# Changes to a minibinder against enamine/imine deaminase

The starting design was a helical minibinder of 84 residues that lay against enamine/imine deaminase mainly through its second helix, with support from its first. All structures and outcomes here were computed, not measured in an assay.

Target sequence: MSKVITSKTAPDAIGPYSHGNAFGDLIFTSGQLPVCKEKGGIVDGGVAEQSYQSLVNLRSVIEAGGGDMDTVVKTTCYLANISDFAAFNEVYAQFFKTECPARSCFAVKDLPMGALVEIEAIAYRK

Starting binder sequence: MSPLRRRVAELYAEIDRHLKVLLKEKRLTKEQFKVVEQMYEALILFARILKKEEVTEADVAEAEAETESVRRNHAALERELRRQ

Modelled complex:
Amino acid sequence: MSKVITSKTAPDAIGPYSHGNAFGDLIFTSGQLPVCKEKGGIVDGGVAEQSYQSLVNLRSVIEAGGGDMDTVVKTTCYLANISDFAAFNEVYAQFFKTECPARSCFAVKDLPMGALVEIEAIAYRK
Amino acid sequence: MSPLRRRVAELYAEIDRHLKVLLKEKRLTKEQFKVVEQMYEALILFARILKKEEVTEADVAEAEAETESVRRNHAALERELRRQ
Repeated sequence: MSKVITSKTAPDAIGPYSHGNAFGDLIFTSGQLPVCKEKGGIVDGGVAEQSYQSLVNLRSVIEAGGGDMDTVVKTTCYLANISDFAAFNEVYAQFFKTECPARSCFAVKDLPMGALVEIEAIAYRK
Repeated sequence: MSPLRRRVAELYAEIDRHLKVLLKEKRLTKEQFKVVEQMYEALILFARILKKEEVTEADVAEAEAETESVRRNHAALERELRRQ
């Protein structure tokens, strides 16, 4: 039976999903939109600001599960526009500096709430 | 553009400029990375202010206070990096 992971600071789940789930020592996160819980919506600004917020949300879920950004083994990154890749990557690189996780990154038709970025991860517990 | 909105836009540009230079650093300690995070948080705040139909004196005061805090922490970080 998986163990539900809930972050106190990541945006509340509004639907039939959890912030994350654990299986053994592995942590699986939901996709993290660039929503600020305190503000109640997608942060203002462009892809850099949204990438930052999604990564902060992702970090909070991973930490709530007992991991940290250094324990991430896989990320999947969804962009609204592939032309945003370089700007997204500049922000992403600040959160994953050494022994980076495996990564898939690609553009999709649409993201929820009109977001420019959504990121999910698989990590392990420390 | 109103003078108040122009002021916030100028503050946004200032922080964005510093952030872009700082992002070129090969390695920052976790403590130093907090300055980068502060800069992103400031840009998010200013983007929200700039989205408003009307920018107020209170908005400008908030943006100026945050910019001053960023300036202090950025100057301290720059001194640390030069000593390396």

Along the binder's second helix, Glu37, Tyr40, Glu41 and Ile44 gathered around target Tyr52. To one side, binder Ala47, Arg48 and Lys51 met the target loop carrying Asp44. To the other, binder Phe33 rested on target Gln94 and Phe95. From the first helix, Tyr12 hydrogen-bonded to target Glu49, and Leu23 lay against target Glu90 and Gln94. Each round made changes to the running best, which was initially this design.

Round 1. The Glu41Ile/Arg48Gln variant's predicted affinity sank far below that of the starting design. Glu41 had leaned on target Tyr52 and hydrogen-bonded to it, a bond the isoleucine side chain cannot make. Arg48 had touched target Lys39 and Asp44, so glutamine removed a positive charge from beside both a like charge and an opposite one. The variant could not be placed reliably on the target, leaving no new contacts to read, and it was dropped.

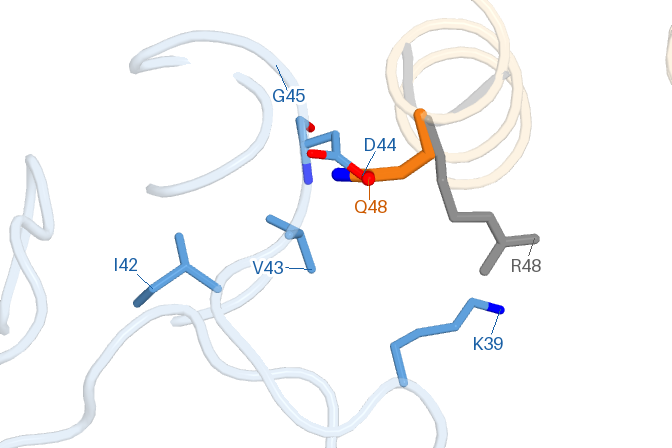
Arg48Gln overlaid on the earlier pose near target Lys39 and Asp44, with the old side chain gray, the new one orange and target residues blue. Here and below, any dashes link polar atoms that lie close in one sampled model; the text goes by what most predictions agree on, which may be fewer bonds.

Round 2. Against the running best, the Glu37Leu/Tyr40Arg variant lost heavily on predicted affinity. Glu37 had formed a salt bridge with target Arg59, and Tyr40 had covered target Tyr52 and Val91. No dependable pose emerged. Losing the ion pair and putting a charge on a largely nonpolar patch could each have contributed.

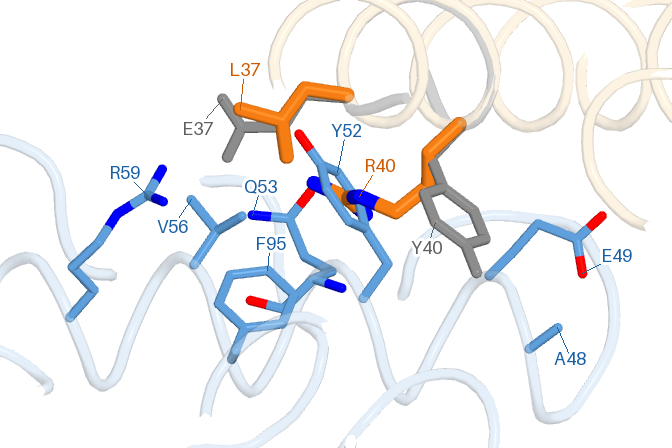
Glu37Leu/Tyr40Arg overlaid on the earlier pose, with target Glu49, Tyr52 and Arg59.

Round 3. Modeling suggested that, upon Phe33Ser/Arg48Met, the binder lost affinity for the target. Ser33 gave up the ring's contact with target Gln94 and Phe95 for a hydrogen bond to target Lys97. Met48 stayed against target Asp44 but left Lys39, and binder Glu37 gained a hydrogen bond to target Tyr52. The new bonds and the relief of charge repulsion apparently did not repay the lost packing, and the starting design stood.

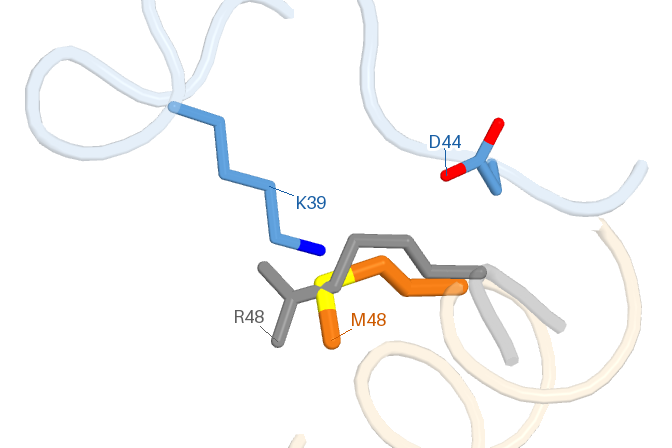
Arg48Met beside target Lys39 and Asp44.

Round 4. For the binder in complex with the target, Lys34Ala/Tyr40Phe was predicted to enhance affinity, and it became the running best. Phe40 kept the tyrosine's contacts with target Tyr52 and Val91 and also reached Ala48 and Glu49, perhaps because the ring settled more easily without a hydroxyl. Position 34 had no lasting contact before or after, though it may still have contributed. Elsewhere, binder Glu41 gained a salt bridge to target Lys39, and the unfavorable approach of binder Arg48 to that lysine's charge disappeared. Binder Glu25 and Leu28 gained backbone hydrogen bonds to target Gln94 and Lys97, respectively, while binder Leu23 lost its packing.

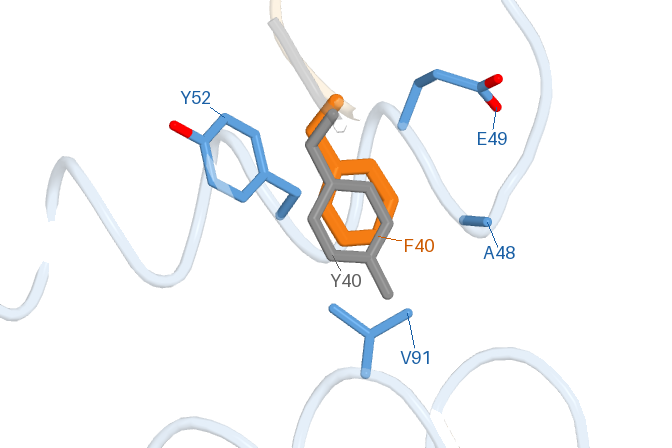
Tyr40Phe among target Ala48, Glu49, Tyr52 and Val91.

Round 5. Leu23Ala/Glu37Asp, when placed in the running best, seemed highly unfavorable to modeled binding. Leu23 had been making a backbone hydrogen bond to target Gln94, which alanine could in principle keep. Aspartate preserved the charge of Glu37 but is one carbon shorter, so it may have been unable both to lie on target Tyr52 and to reach Arg59. The variant's placement was too uncertain to confirm this.

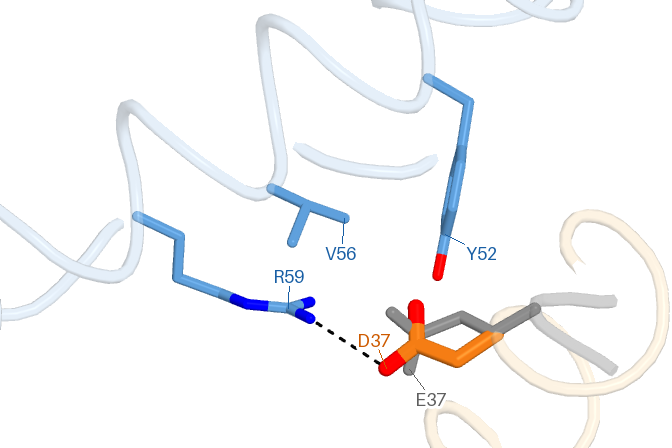
Glu37Asp with target Tyr52, Val56 and Arg59.

Round 6. When Glu25Leu/Ile44Thr was modeled, the complex was greatly destabilized and had no well-defined arrangement. Ile44 had nestled among target Lys39, Val43, Glu49 and Tyr52, and the smaller, more polar threonine probably filled that space poorly. The change at loop residue Glu25 might also have disturbed its backbone hydrogen bond to target Gln94.

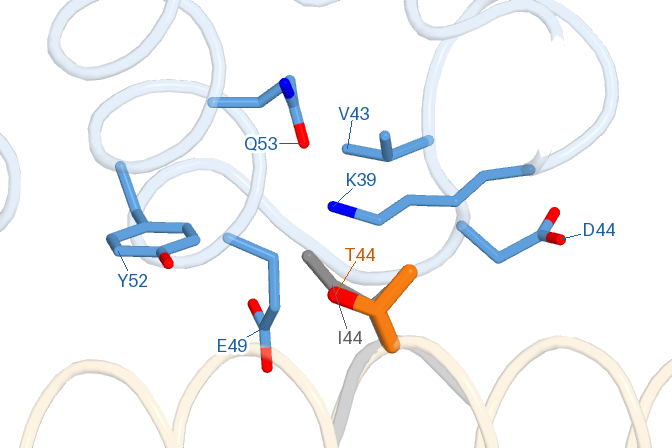
Ile44Thr overlaid on the earlier pose, among target Lys39, Val43, Glu49 and Tyr52.

Round 7. The Glu37Leu/Arg48Tyr variant's computed affinity fell far below that of the running best. Leucine could not pair with target Arg59 as Glu37 had. Arg48 had been hydrogen-bonding to the backbone of target Lys39 while resting on Asp44, a reach that a rigid, neutral ring may not reproduce. Where the new side chains sat remained unresolved.

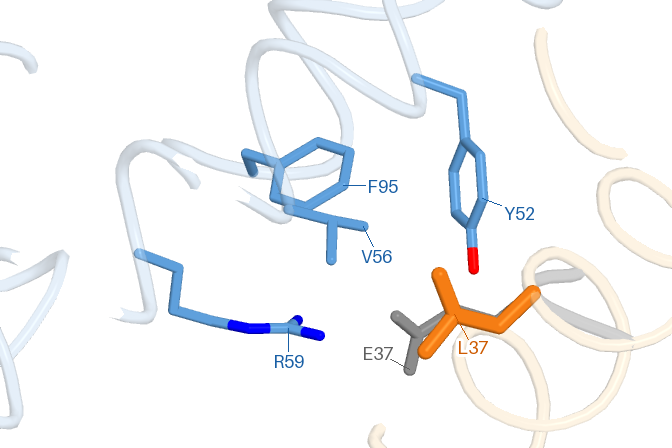
Glu37Leu overlaid on the earlier pose, with target Tyr52, Arg59 and Phe95.

Round 8. Against the running best, the Glu25Asp/Arg48Glu variant lost by a wide margin on predicted affinity, and no trustworthy complex formed. Reversing the charge at position 48 would have set a carboxylate beside target Asp44 and removed the side chain's ability to donate a hydrogen bond to the target backbone. That was a plausible cause, but it could not be separated from the shortening of Glu25 near target Gln94.

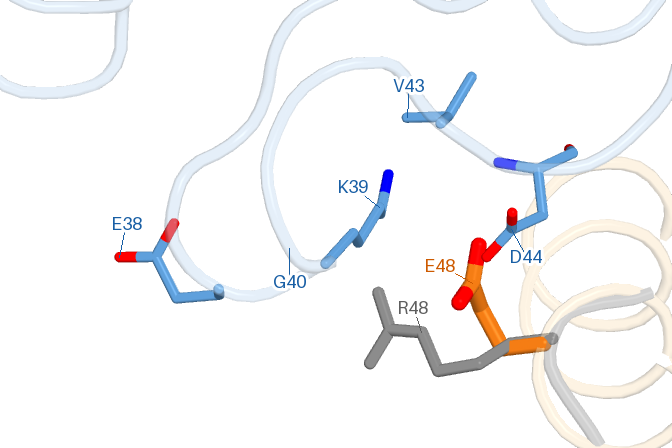
Arg48Glu overlaid on the earlier pose, near target Glu38, Lys39 and Asp44.

Round 9. Modeling suggested that, upon Tyr12Phe/Glu37Arg, the binder lost much of its affinity, along with any clear position on the target. Phe12 lacked the hydroxyl for a hydrogen bond to target Glu49. Arg37 would have faced target Arg59, presumably turning an attraction into a repulsion.

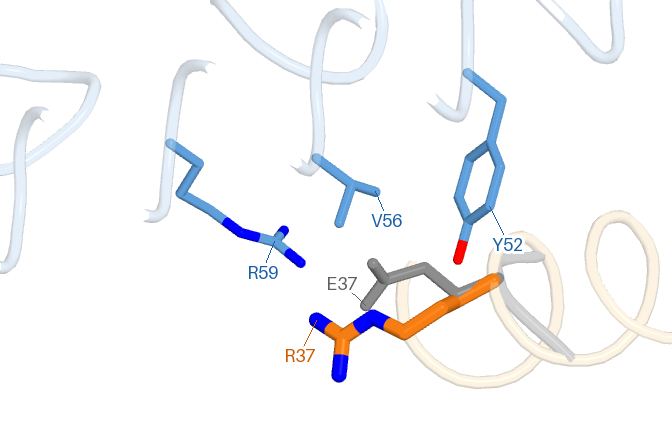
Glu37Arg overlaid on the earlier pose, with target Tyr52, Val56 and Arg59.

Round 10. Arg27His/Glu41Ser was predicted to be a strongly affinity-reducing pair of changes. Arg27 had only grazed target Thr98, whereas Glu41 had linked target Lys39 and Tyr52 through a salt bridge, a hydrogen bond and packing. Short, neutral serine was unlikely to do all that, which made it the stronger suspect, although there was no reliable structure to check.

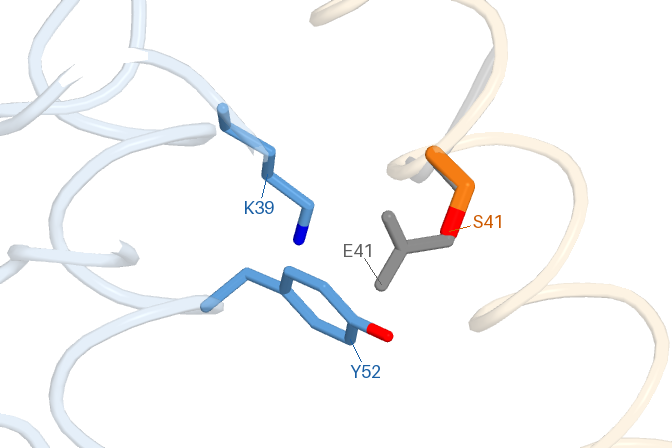
Glu41Ser overlaid on the earlier pose, with target Lys39 and Tyr52.

Round 11. Placed in the running best, Phe33Leu/Arg48Asn appeared very unfavorable to predicted binding and left the pose in doubt. Leucine stayed hydrophobic but offered target Gln94 and Phe95 less surface than the ring had. Asparagine was probably too short to span the target's Lys39 backbone and Asp44 as arginine did.

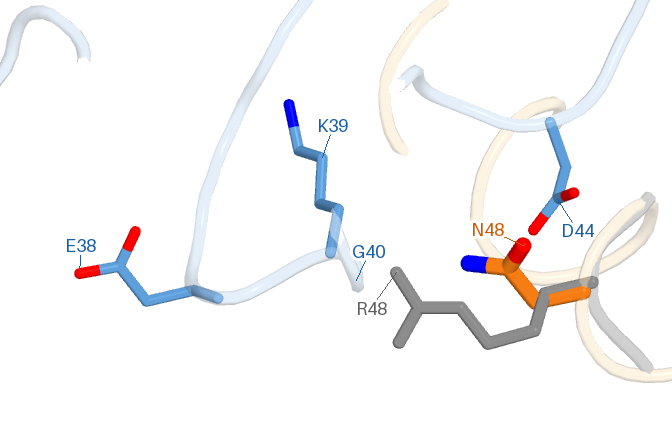
Arg48Asn overlaid on the earlier pose, near target Lys39, Gly40 and Asp44.

Round 12. When Glu37Ser/Phe40Tyr was modeled, the complex was severely destabilized, and its contacts could not be assigned. Serine took away the charge and length with which Glu37 had engaged target Arg59 and Tyr52. Tyr40 returned a hydroxyl to the ring beside target Ala48 and Glu49. Since the starting design had docked with that tyrosine, the reversion alone seemed an unlikely explanation.

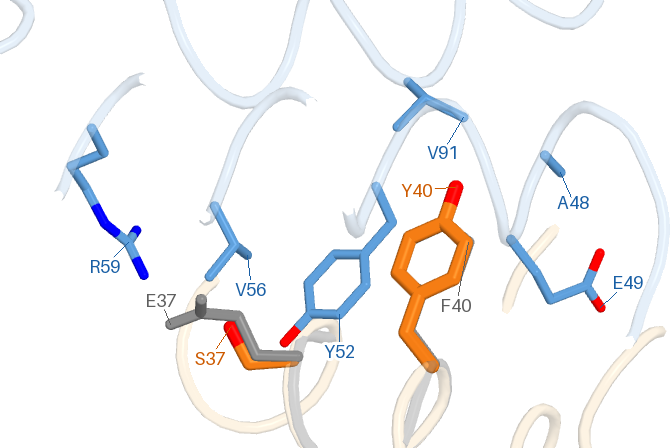
Glu37Ser/Phe40Tyr overlaid on the earlier pose, with target Ala48, Tyr52, Arg59 and Val91.

Round 13. The Phe40Tyr/Ile44Lys variant's expected affinity dropped far below that of the running best, with no convincing fit to the target. Besides restoring the hydroxyl at position 40, it put a flexible, charged chain where isoleucine had sat against target Val43 and Tyr52. Lysine might have paired with target Glu49, but partial burial close to target Lys39 probably cost more.

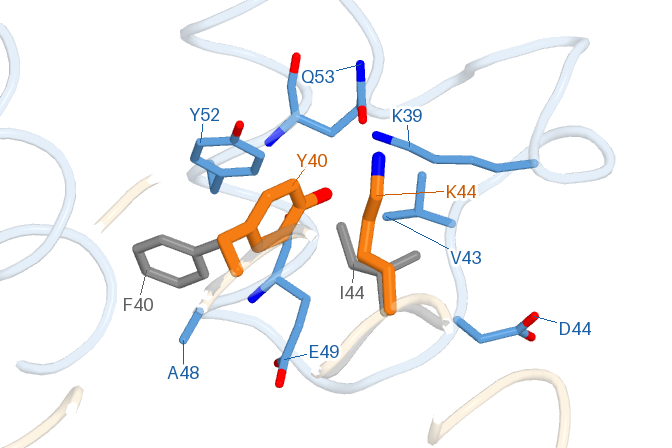
Phe40Tyr/Ile44Lys overlaid on the earlier pose, with target Lys39, Val43, Glu49 and Tyr52.

Round 14. Against the running best, the Leu23Asn/Ala47Ser variant won on predicted affinity, and both changes were carried forward. Where Leu23 had offered only a backbone hydrogen bond to target Gln94, Asn23 lay against that residue, bonded to the backbone of target Glu90 and made a backbone hydrogen bond to target Lys97. Ser47 kept alanine's contact with target Asp44 and added a hydrogen bond to target Glu49.

The binder's first helix also engaged further: Tyr12 settled against target Glu49, Leu19 made a backbone hydrogen bond to target Gln94, and Lys20 formed a salt bridge with target Glu90. The backbone bonds gained in round 4 were lost, as was the contact of binder Phe40 with target Ala48. Small polar groups seemed to suit these polar margins, though this round did not isolate either change.

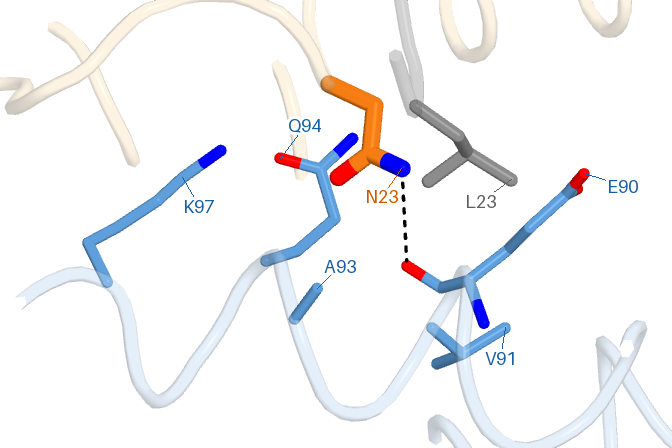
Leu23Asn with target Glu90, Gln94 and Lys97.

Round 15. Modeling suggested that, upon Tyr12His/Glu37Ile, the new running best lost a great deal of affinity and no longer docked in a definite way. Histidine can form hydrogen bonds but may have fallen short of target Glu49, which Tyr12 had reached. Isoleucine might still have touched target Tyr52, but it offered no charge to Arg59.

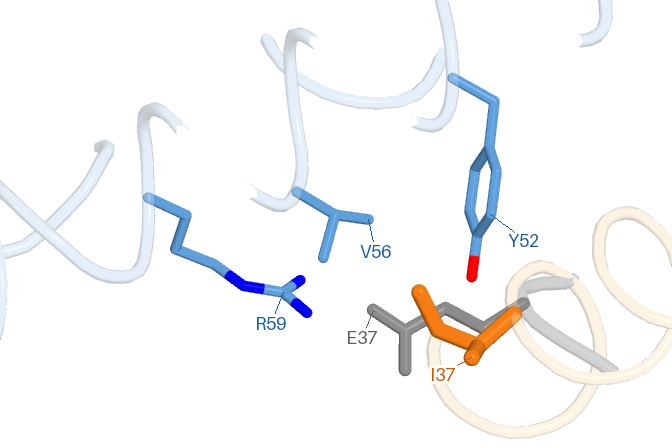
Glu37Ile overlaid on the earlier pose, with target Tyr52, Val56 and Arg59.

Round 16. For the binder in complex with the target, Leu43Pro/Ile44Val sharply reduced computed affinity. Leu43 had rested on target Glu49, and proline, lacking a backbone amide hydrogen, could have distorted the main binding helix. Valine also trimmed a carbon from the side chain lodged against target Val43 and Tyr52. Without a credible pose, both explanations remained conjecture.

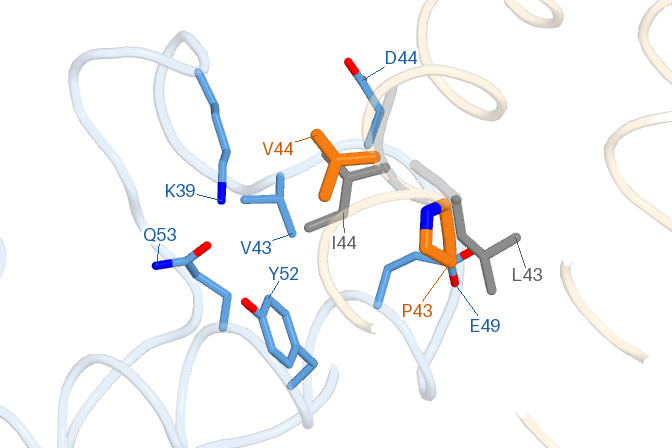
Leu43Pro/Ile44Val overlaid on the earlier pose, with target Val43, Glu49 and Tyr52.

Round 17. Glu37Trp/Leu43Arg, when placed in the running best, seemed strongly unfavorable to modeled binding. Tryptophan replaced the acidic partner of target Arg59 with a bulky ring that may have crowded target Tyr52. Arg43 could conceivably have paired with target Glu49, where leucine had rested, but no settled interface appeared to support that.

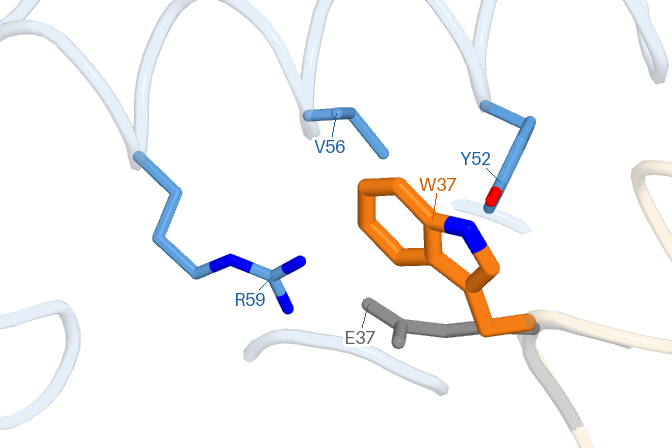
Glu37Trp overlaid on the earlier pose, with target Tyr52, Val56 and Arg59.

Round 18. When Asn23His/Ser47Ala was modeled, the stability of the complex was essentially unaffected, and the running best was kept. His23 simply lay against target Glu90, without asparagine's hydrogen bonds. Ala47 still touched target Asp44 but lost the bond to Glu49. Binder Leu19 also lost its bond to target Gln94, and binder Ile44 its contact with target Lys39. The contacts did not explain the tie, but it suggested that these hydrogen bonds were dispensable.

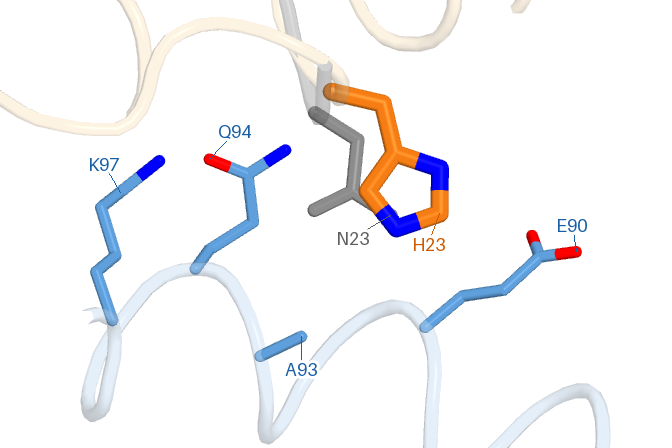
Asn23His with target Glu90, Ala93, Gln94 and Lys97.

The best design overall came from round 14 and carried Leu23Asn/Lys34Ala/Tyr40Phe/Ala47Ser. It was predicted to bind far better than the starting design, through a confidently modeled interface.

Final binder sequence: MSPLRRRVAELYAEIDRHLKVLNKEKRLTKEQFAVVEQMFEALILFSRILKKEEVTEADVAEAEAETESVRRNHAALERELRRQ

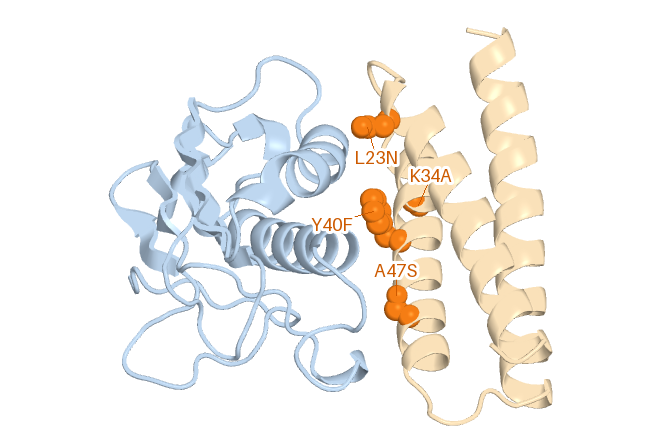
The whole final complex, with the target pale blue, the binder pale orange and the side chains that differ from the start as orange spheres.

The predictions favored a helix that surrounded target Tyr52 with a nonpolar center and acidic flanks, although changes always came in pairs, so each position's role was an inference. At the center, binder Phe40 supplied a ring against target Tyr52 and Val91, and binder Ile44 a full-sized aliphatic chain beside target Val43. On the flanks, binder Glu37 and Glu41 paired with target Arg59 and Lys39, respectively. Every variant that replaced Glu37 fared far worse, even with aspartate, suggesting that both charge and length mattered.

Farther out, the favored binder kept aromatic Phe33 on target Gln94 and Phe95, Tyr12 bonded to target Glu49, and the long, basic Arg48 and Lys51 beside target Asp44. The margins were more forgiving, with binder Asn23 and Ser47 doing about as well as His23 and Ala47. The predictions argued against removing either flanking glutamate, shrinking Phe33 or Ile44, putting charge into the nonpolar center, facing target Asp44 with an acid, or introducing proline into the binding helix.